The target is a putative toxin from *Xanthomonas*, and the sequence used here may be only one domain of it.

Target sequence: MASEIRVLDAIGEVKNTEKIVTSHGSTIPDFQNVRQVGEIKDTKRVSDTAQLKAQREHANNTGRDHVVVTGENTKVSKTVEQQSKVIRRDDLGPLK

The binder is a small protein whose two helices both face the target.

Starting binder sequence: MSRIERLEDRKVRLNNEGPAALGRLDRLFESGSPSTAEIFAMQAEIDEIDDEIDRVLDELEDEQ

Structure prediction before any mutation:
């Protein structure tokens, strides 16, 4: 959560509290604005989970980019790399 | 059961649990007006499932 707050502040977003409703169900993305819907992943790996699929569907249906913010060393699945905008930050793990 | 088999079984279960959790959040609003705490507790479950899927996939890759 500390890294989430720092990243949200750095990208000029506030924590999103509105759910999105999709064919995959509902979820609350970390941030959403008129151009983007996205998630901050401070993890070693990012895969194309049900939540990310829901966010991408919502982005496509509303003319938004689906954005996933990760660390520089995060292993990101090919599907996510190809179908989402991955933004890498040096302040997110893993460090090595 | 081998470690790879246990990890594969866990991956299957988590891949079922993820969609189910999104479904539960979807249905949470059908029964009334959920509190902010209830909403974010359910979202925390979704986030944890995602993180665990990612951990299992990383561990399976390491077994190769």
């Amino acid at each position: 959560m500390a890294s989430e707050i720092r990243v949200l502040d750095a990208i000029g977003e506030v924590k999103n509290t509105e759910k999105i409703v999709t064919s995959h169900g509902s979820t609350i993305p970390d941030f959403q604005n008129v151009r983007q819907v996205g998630e901050i992943k401070d993890t070693k790996r990012v895969s194309d989970t049900a939540q990310l699929k829901a966010q991408r569907e919502h982005a496509n249906n509303t003319g938004r980019d689906h954005v996933v913010v990760t660390g520089e060393n995060t292993k990101v699945s090919k599907t996510v790399e190809q179908q989402s905008k991955v933004i890498r930050r040096d302040d997110l793990g893993p460090l090595k | 059961m081998s470690r790879i088999e246990r990890l594969e079984d866990r991956k299957v279960r988590l891949n079922n649990e993820g969609p189910a959790a999104l479904g539960r959040l979807d249905r949470l609003f059908e029964s009334g007006s959920p509190s902010t705490a209830e909403i974010f507790a359910m979202q925390a479950e979704i986030d944890e499932i995602d993180d665990e899927i990612d951990r299992v996939l990383d561990e399976l890759e390491d077994e190769q």

Everything below, structures and outcomes alike, is a model's prediction; nothing has been measured in the lab.

Helix 1 of the binder lies along a target loop. Its Leu22 reaches target His24, Gly25, Ser26, Ala50 and Gln51, Leu25 covers Ser26 and Thr27, and Phe29 rests on Lys19. Helix 2 is more polar. Its Gln43 hydrogen-bonds to target Thr27, Gln51 and the Ile28 backbone, while Asp51 and Asp54 form salt bridges with Lys41, on a strand. Farther along, Glu61 pairs with target Arg45 and Lys75.

This is the first baseline. Each design below changes the current baseline, which moves only when a design is predicted to do better.

## Design 1: L25Q and Q43V

For binding to the target, L25Q with Q43V is predicted to be harmful, by a large margin, so the baseline stays. Binder Leu25 covers target Ser26 and Thr27, and Gln43 hydrogen-bonds to Thr27, Gln51 and the Ile28 backbone. With both changed, the model finds no reliable placement. Valine cannot make Gln43's side-chain hydrogen bonds, which may contribute, but the two effects cannot be separated.

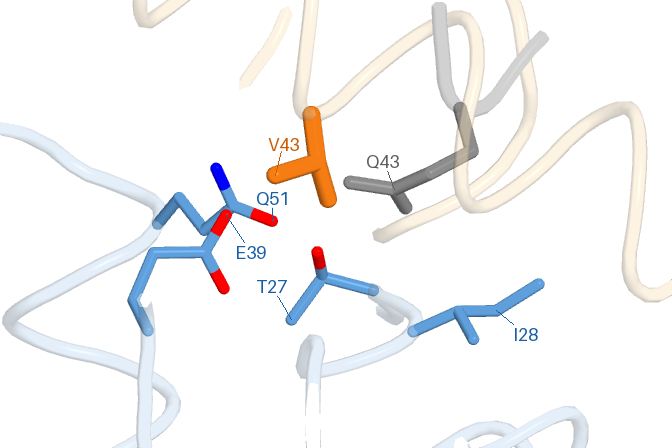
Close-up of Q43V laid onto the earlier design's pose, with the old side chain gray, the new one orange, and target Thr27, Ile28, Glu39 and Gln51 blue. The close-ups each come from a single predicted structure, whose polar contacts are dashed; the text follows the consensus of the predictions, so the two can differ.

## Design 2: L25Q and D54M

The way I see it, L25Q with D54M is a large predicted loss for binding, and the baseline is unchanged. Asp54, on helix 2, pairs with target Lys41, hydrogen-bonds to Ser47 and touches Arg45 and Val46. Methionine has no charge to offer Lys41, a likely part of the problem. The binding pose becomes uncertain, and L25Q may share the blame.

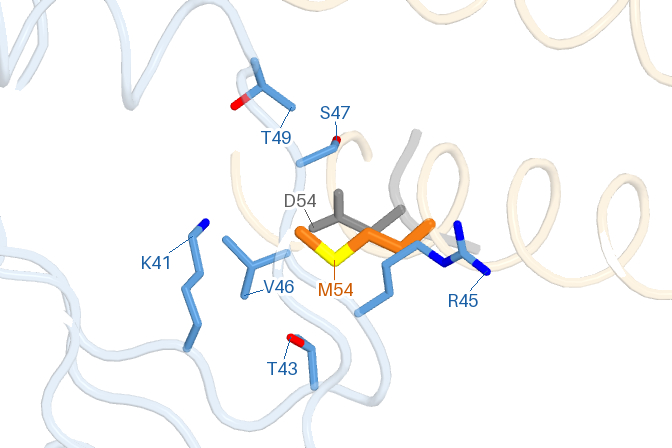
Close-up of D54M with target Lys41, Thr43, Arg45, Val46, Ser47 and Thr49.

## Design 3: F29V and D50T

Binding with F29V and D50T is predicted to worsen greatly, and the baseline stays. In the baseline, Phe29 rests on target Lys19, while Asp50 hydrogen-bonds to Thr49 and Gln51. Threonine is still polar but lacks aspartate's negative charge, which may matter beside this lysine-rich surface. The model loses confidence in the whole arrangement, so neither mutation can be singled out.

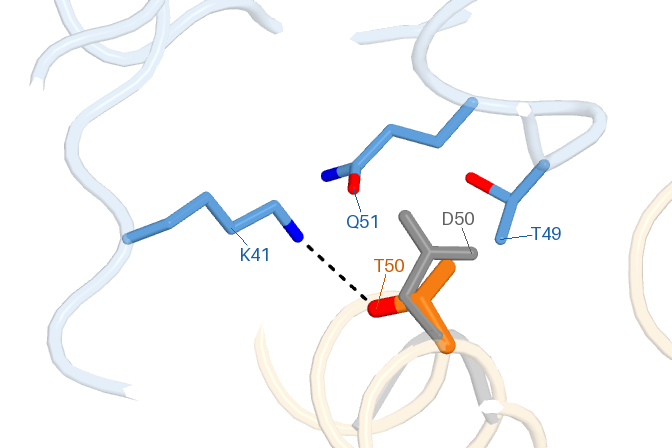
Close-up of D50T with target Lys41, Thr49 and Gln51.

## Design 4: D58R and E61M

D58R with E61M is worth a look, because it is predicted to impair binding to the target severely; the baseline remains. Both residues sit late in helix 2. Asp58 only grazes target Lys44, Arg45 and Lys75, but Glu61 forms salt bridges with Arg45 and Lys75. The pair of mutations removes two negative charges and adds a positive one facing a positive patch, so repulsion is a plausible cause. No dependable pose survives to show it.

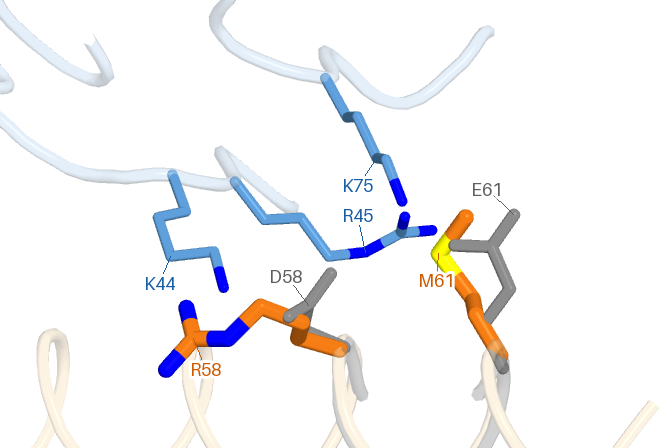
Close-up of D58R and E61M laid onto the earlier design's pose, with target Lys44, Arg45 and Lys75.

## Design 5: L25K and Q43L

The complex between the target and the L25K, Q43L variant is predicted to bind far less tightly than the baseline, which stays. Leu25 gives up its greasy cover over target Ser26 and Thr27 for a charged chain, and Gln43 gives up its hydrogen bonds to Thr27, Gln51 and Ile28. Leucine is about as large as glutamine, so lost polarity is a likelier fault at 43 than lost size. Again the placement is unreliable and the mutations are entangled.

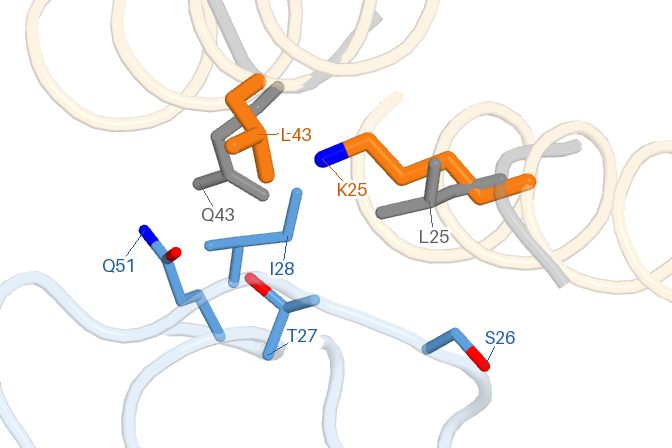
Close-up of Q43L and L25K laid onto the earlier design's pose, with target Ser26, Thr27, Ile28 and Gln51.

## Design 6: D26Y and F29Y

For binding to the target, D26Y with F29Y is predicted to be inconsequential, and the baseline is kept. On helix 1, Asp26 hydrogen-bonds to target Ser26; Tyr26 drops that contact and touches Val21 instead. Tyr29 stays against Lys19, as Phe29 did. Tyrosine keeps the aromatic ring, which may explain why position 29 changes so little.

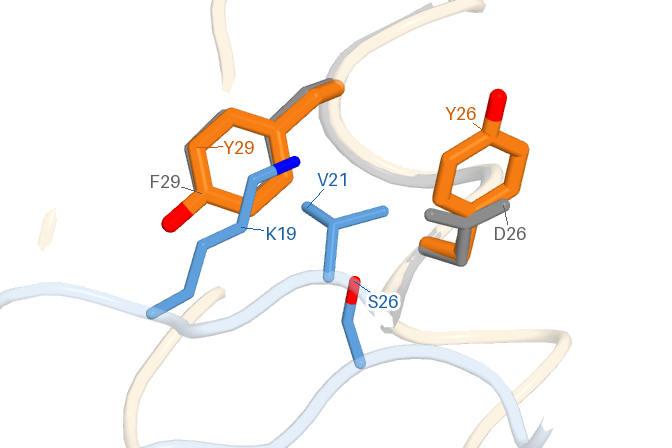
Close-up of D26Y and F29Y with target Lys19, Val21 and Ser26.

## Design 7: I46V and D54L

The way I see it, I46V with D54L is a large predicted loss for binding, leaving the baseline in place. Ile46 lies on target Gln51, and valine is only a slightly smaller version of it. Asp54 is the more drastic change: leucine can neither pair with Lys41 nor hydrogen-bond through its side chain to Ser47. That probably hurts, although the model offers no trustworthy pose in which to check.

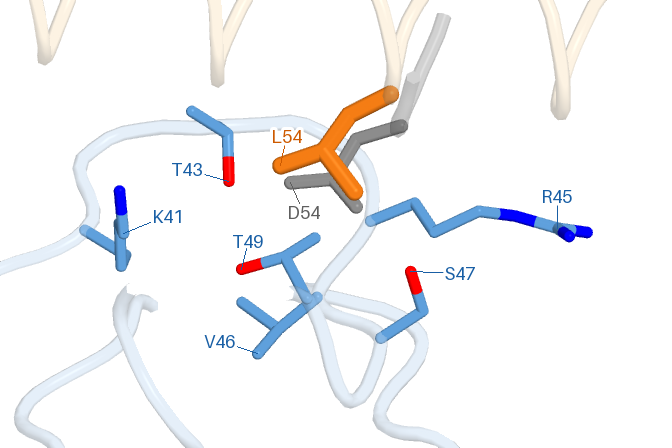
Close-up of D54L with target Lys41, Thr43, Arg45, Val46, Ser47 and Thr49.

## Design 8: D50S and D54W

Binding with D50S and D54W is predicted to worsen greatly, so the baseline stands. Asp50 hydrogen-bonds to target Thr49 and Gln51; Asp54 holds Lys41 and Ser47. Two negative charges disappear together, and tryptophan is far bulkier than aspartate. Either change could unsettle this polar stretch, and the predicted pose is too uncertain to say which does.

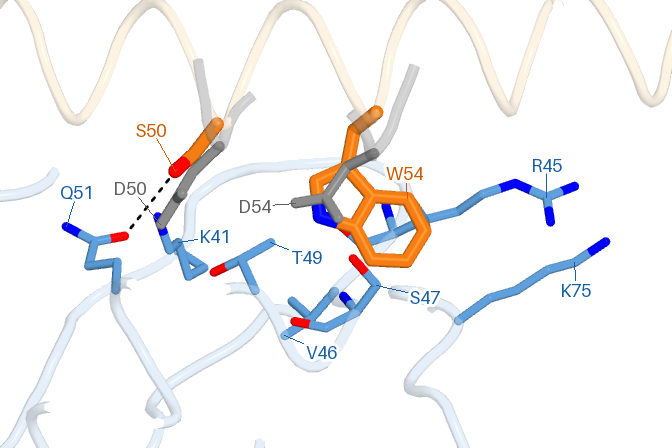
Close-up of D54W and D50S with target Lys41, Arg45, Val46, Ser47, Thr49, Gln51 and Lys75.

## Design 9: P34A and L60I

P34A with L60I is worth a look, because it is predicted to improve binding to the target, and plainly so. Both mutations carry forward into a new baseline. Pro34 is in the loop between the helices and Leu60 is late in helix 2; neither touches the target before or after. The one new contact is elsewhere, where binder Phe29 now also reaches target Ile28. The contacts do not really explain the gain.

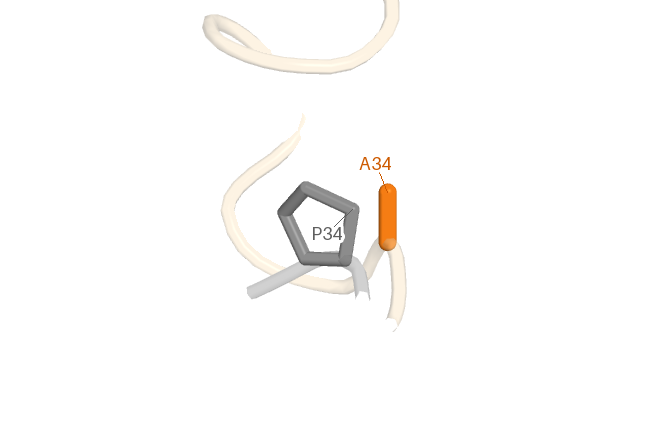
Close-up of P34A, with no target residue close enough to be drawn.

## Design 10: L22Q and Q43S

The complex between the target and the L22Q, Q43S variant is predicted to bind far less tightly than the baseline, which stays. Leu22 spans target His24, Gly25, Ser26, Ala50 and Gln51; Gln22 keeps only Gly25. Ser43 still touches Ile28 but loses Gln43's hydrogen bonds. Binder Asp26 gains a salt bridge with Lys19, yet this does not compensate. A polar side chain seems a poor substitute for leucine in this broad contact.

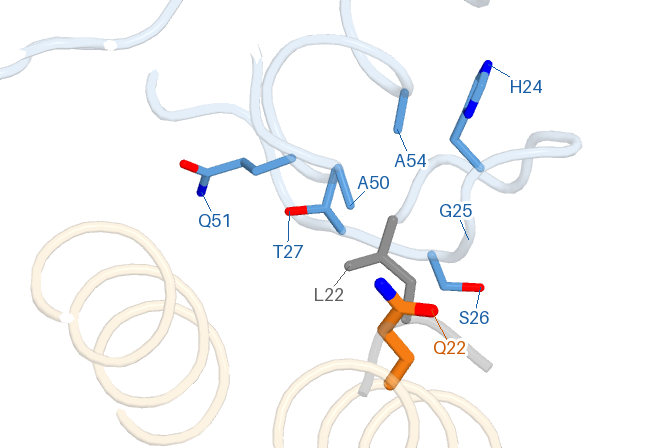
Close-up of L22Q with target His24, Gly25, Ser26, Thr27, Ala50, Gln51 and Ala54.

## Design 11: F40T and Q43L

For binding to the target, F40T with Q43L is predicted to be very harmful, and the baseline is retained. Phe40 covers target Thr17 and Ile28, whereas Thr40 reaches nothing steadily. Leu43 keeps Ile28 but not the hydrogen bonds. Elsewhere, Asp54 loses its salt bridge with Lys41. Threonine is probably too small to replace the phenylalanine ring, though Q43L may do equal damage.

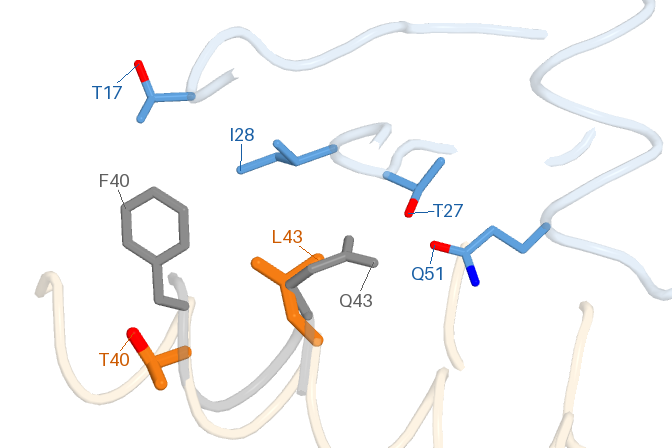
Close-up of Q43L and F40T with target Thr17, Thr27, Ile28 and Gln51.

## Design 12: F29W and D51Q

The way I see it, F29W with D51Q is a predicted non-event for binding, so the baseline stays. Trp29 keeps target Lys19 and Ile28 and adds Glu18. Gln51 of the binder loses the salt bridge with target Lys41, and Asp54 loses its own, but Asp50 picks one up. Neighboring aspartates may be able to cover for one another here.

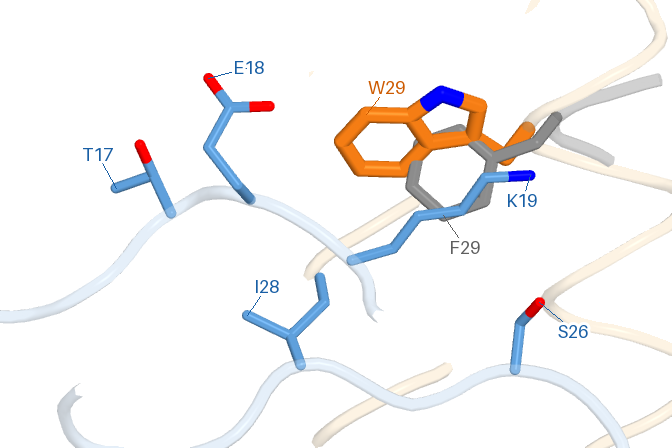
Close-up of F29W with target Thr17, Glu18, Lys19, Ser26 and Ile28.

## Design 13: L22Q and L25A

Binding with L22Q and L25A is predicted to worsen greatly, and the baseline does not move. Leu22 and Leu25 together form helix 1's greasy contact with the target's 24–27 loop, and Leu22 also reaches Ala50 and Gln51. One becomes polar and the other shrinks, which likely strips away much of that cover. The model no longer commits to a pose.

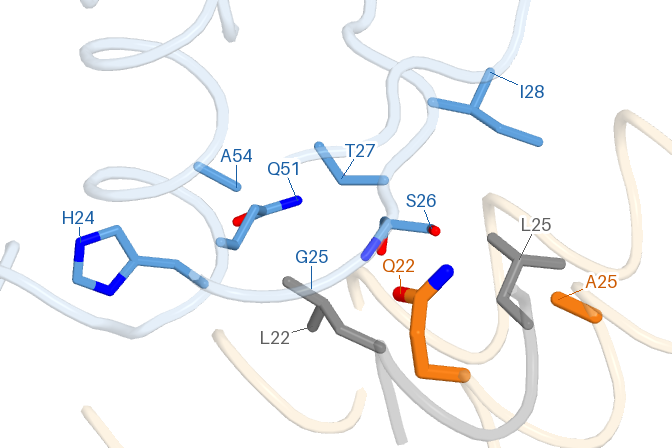
Close-up of L22Q and L25A with target His24, Gly25, Ser26, Thr27, Ile28, Gln51 and Ala54.

## Design 14: L22P and D54Q

L22P with D54Q is worth a look, because it is predicted to impair binding to the target severely; the baseline holds. Proline is a poor fit inside a helix, so L22P may disturb helix 1 itself as well as Leu22's contacts. Gln54 stays polar but cannot form Asp54's salt bridge with target Lys41. With the pose unreliable, the shares of blame are unknown.

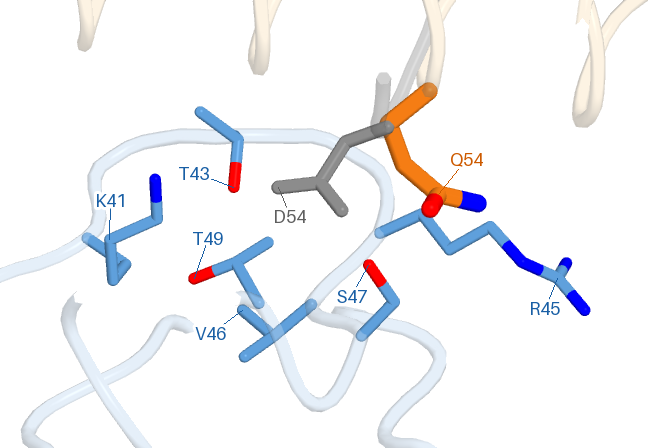
Close-up of D54Q laid onto the earlier design's pose, with target Lys41, Thr43, Arg45, Val46, Ser47 and Thr49.

## Design 15: F29S and L57A

The complex between the target and the F29S, L57A variant is predicted to bind more tightly than the baseline, a plain gain, and both mutations carry forward. Phe29 touches target Lys19 and Ile28; Ser29 gives up Ile28 but hydrogen-bonds to Lys19. Ala57 only skims Arg45, where Leu57 lay against it, and nearby Asp58 now touches Lys44. A small polar residue may suit Lys19 well, but L57A could also be responsible.

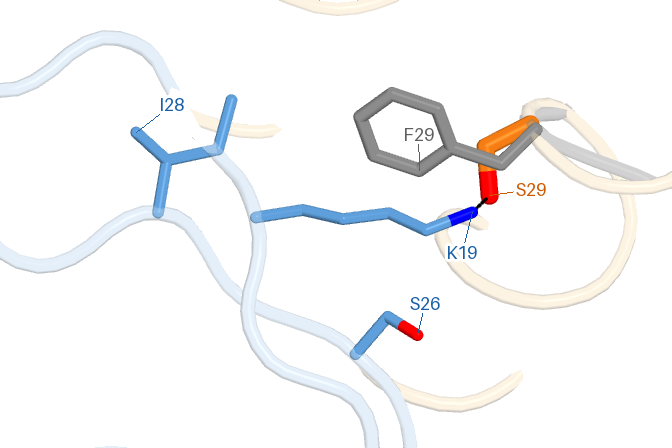
Close-up of F29S with target Lys19, Ser26 and Ile28.

## Design 16: P19Y and I39F

For binding to the target, P19Y with I39F is predicted to be very harmful, and the baseline is unchanged. Pro19, on helix 1, rests on target Ala50, and Ile39, on helix 2, just reaches Ile28. Both replacements are larger, so crowding is possible, but no reliable pose emerges to confirm it.

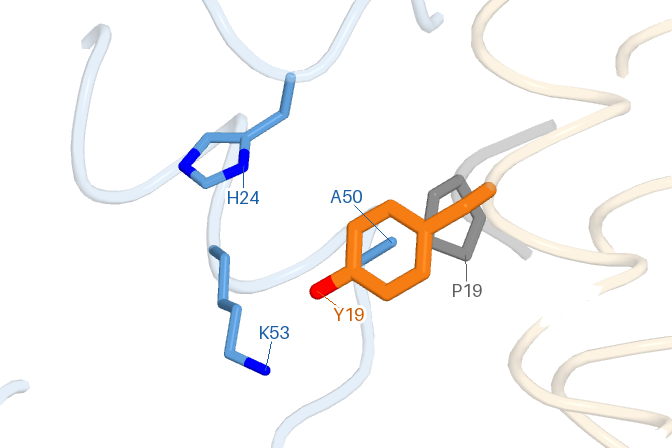
Close-up of P19Y laid onto the earlier design's pose, with target His24, Ala50 and Lys53.

## The final design

The best design is the baseline left by F29S and L57A, which also carries P34A and L60I. It is predicted to be far better than the start, with a confident interface.

Final binder sequence: MSRIERLEDRKVRLNNEGPAALGRLDRLSESGSASTAEIFAMQAEIDEIDDEIDRVADEIEDEQ

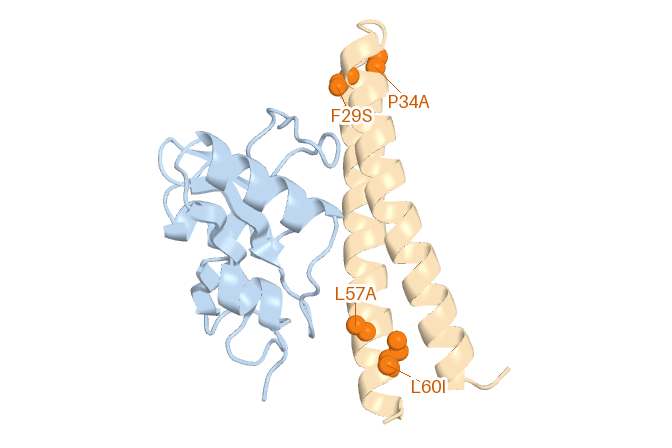
The whole final complex, with the target pale blue, the binder pale orange, and the side chains that differ from the start shown as orange spheres.

## What this target wants from a binder

The predictions favor a greasy helix 1 and an acidic, polar helix 2. On helix 1, they favor leucine at 22 and 25, against the target's 24–27 loop; every design that replaces either fares far worse, though always alongside another mutation. Position 29, near target Lys19, is more forgiving: tyrosine and tryptophan appear in neutral designs and serine in an improved one, while valine appears in a failed one.

On helix 2, they favor glutamine at 43, for its hydrogen bonds around target Ile28, and aspartate at 54, facing Lys41 and Ser47. Every replacement tried at either position sits in a failed pair. Asp50, Phe40 and Glu61 also look worth keeping, on thinner evidence. Asp51 seems more replaceable, since its loss is tolerated alongside F29W.

What to avoid, on these predictions, is removing negative charge near target Lys41, Arg45 and Lys75, adding positive charge there, or putting polar residues in place of the helix 1 leucines. Because the mutations came in pairs, these remain leanings to test one at a time.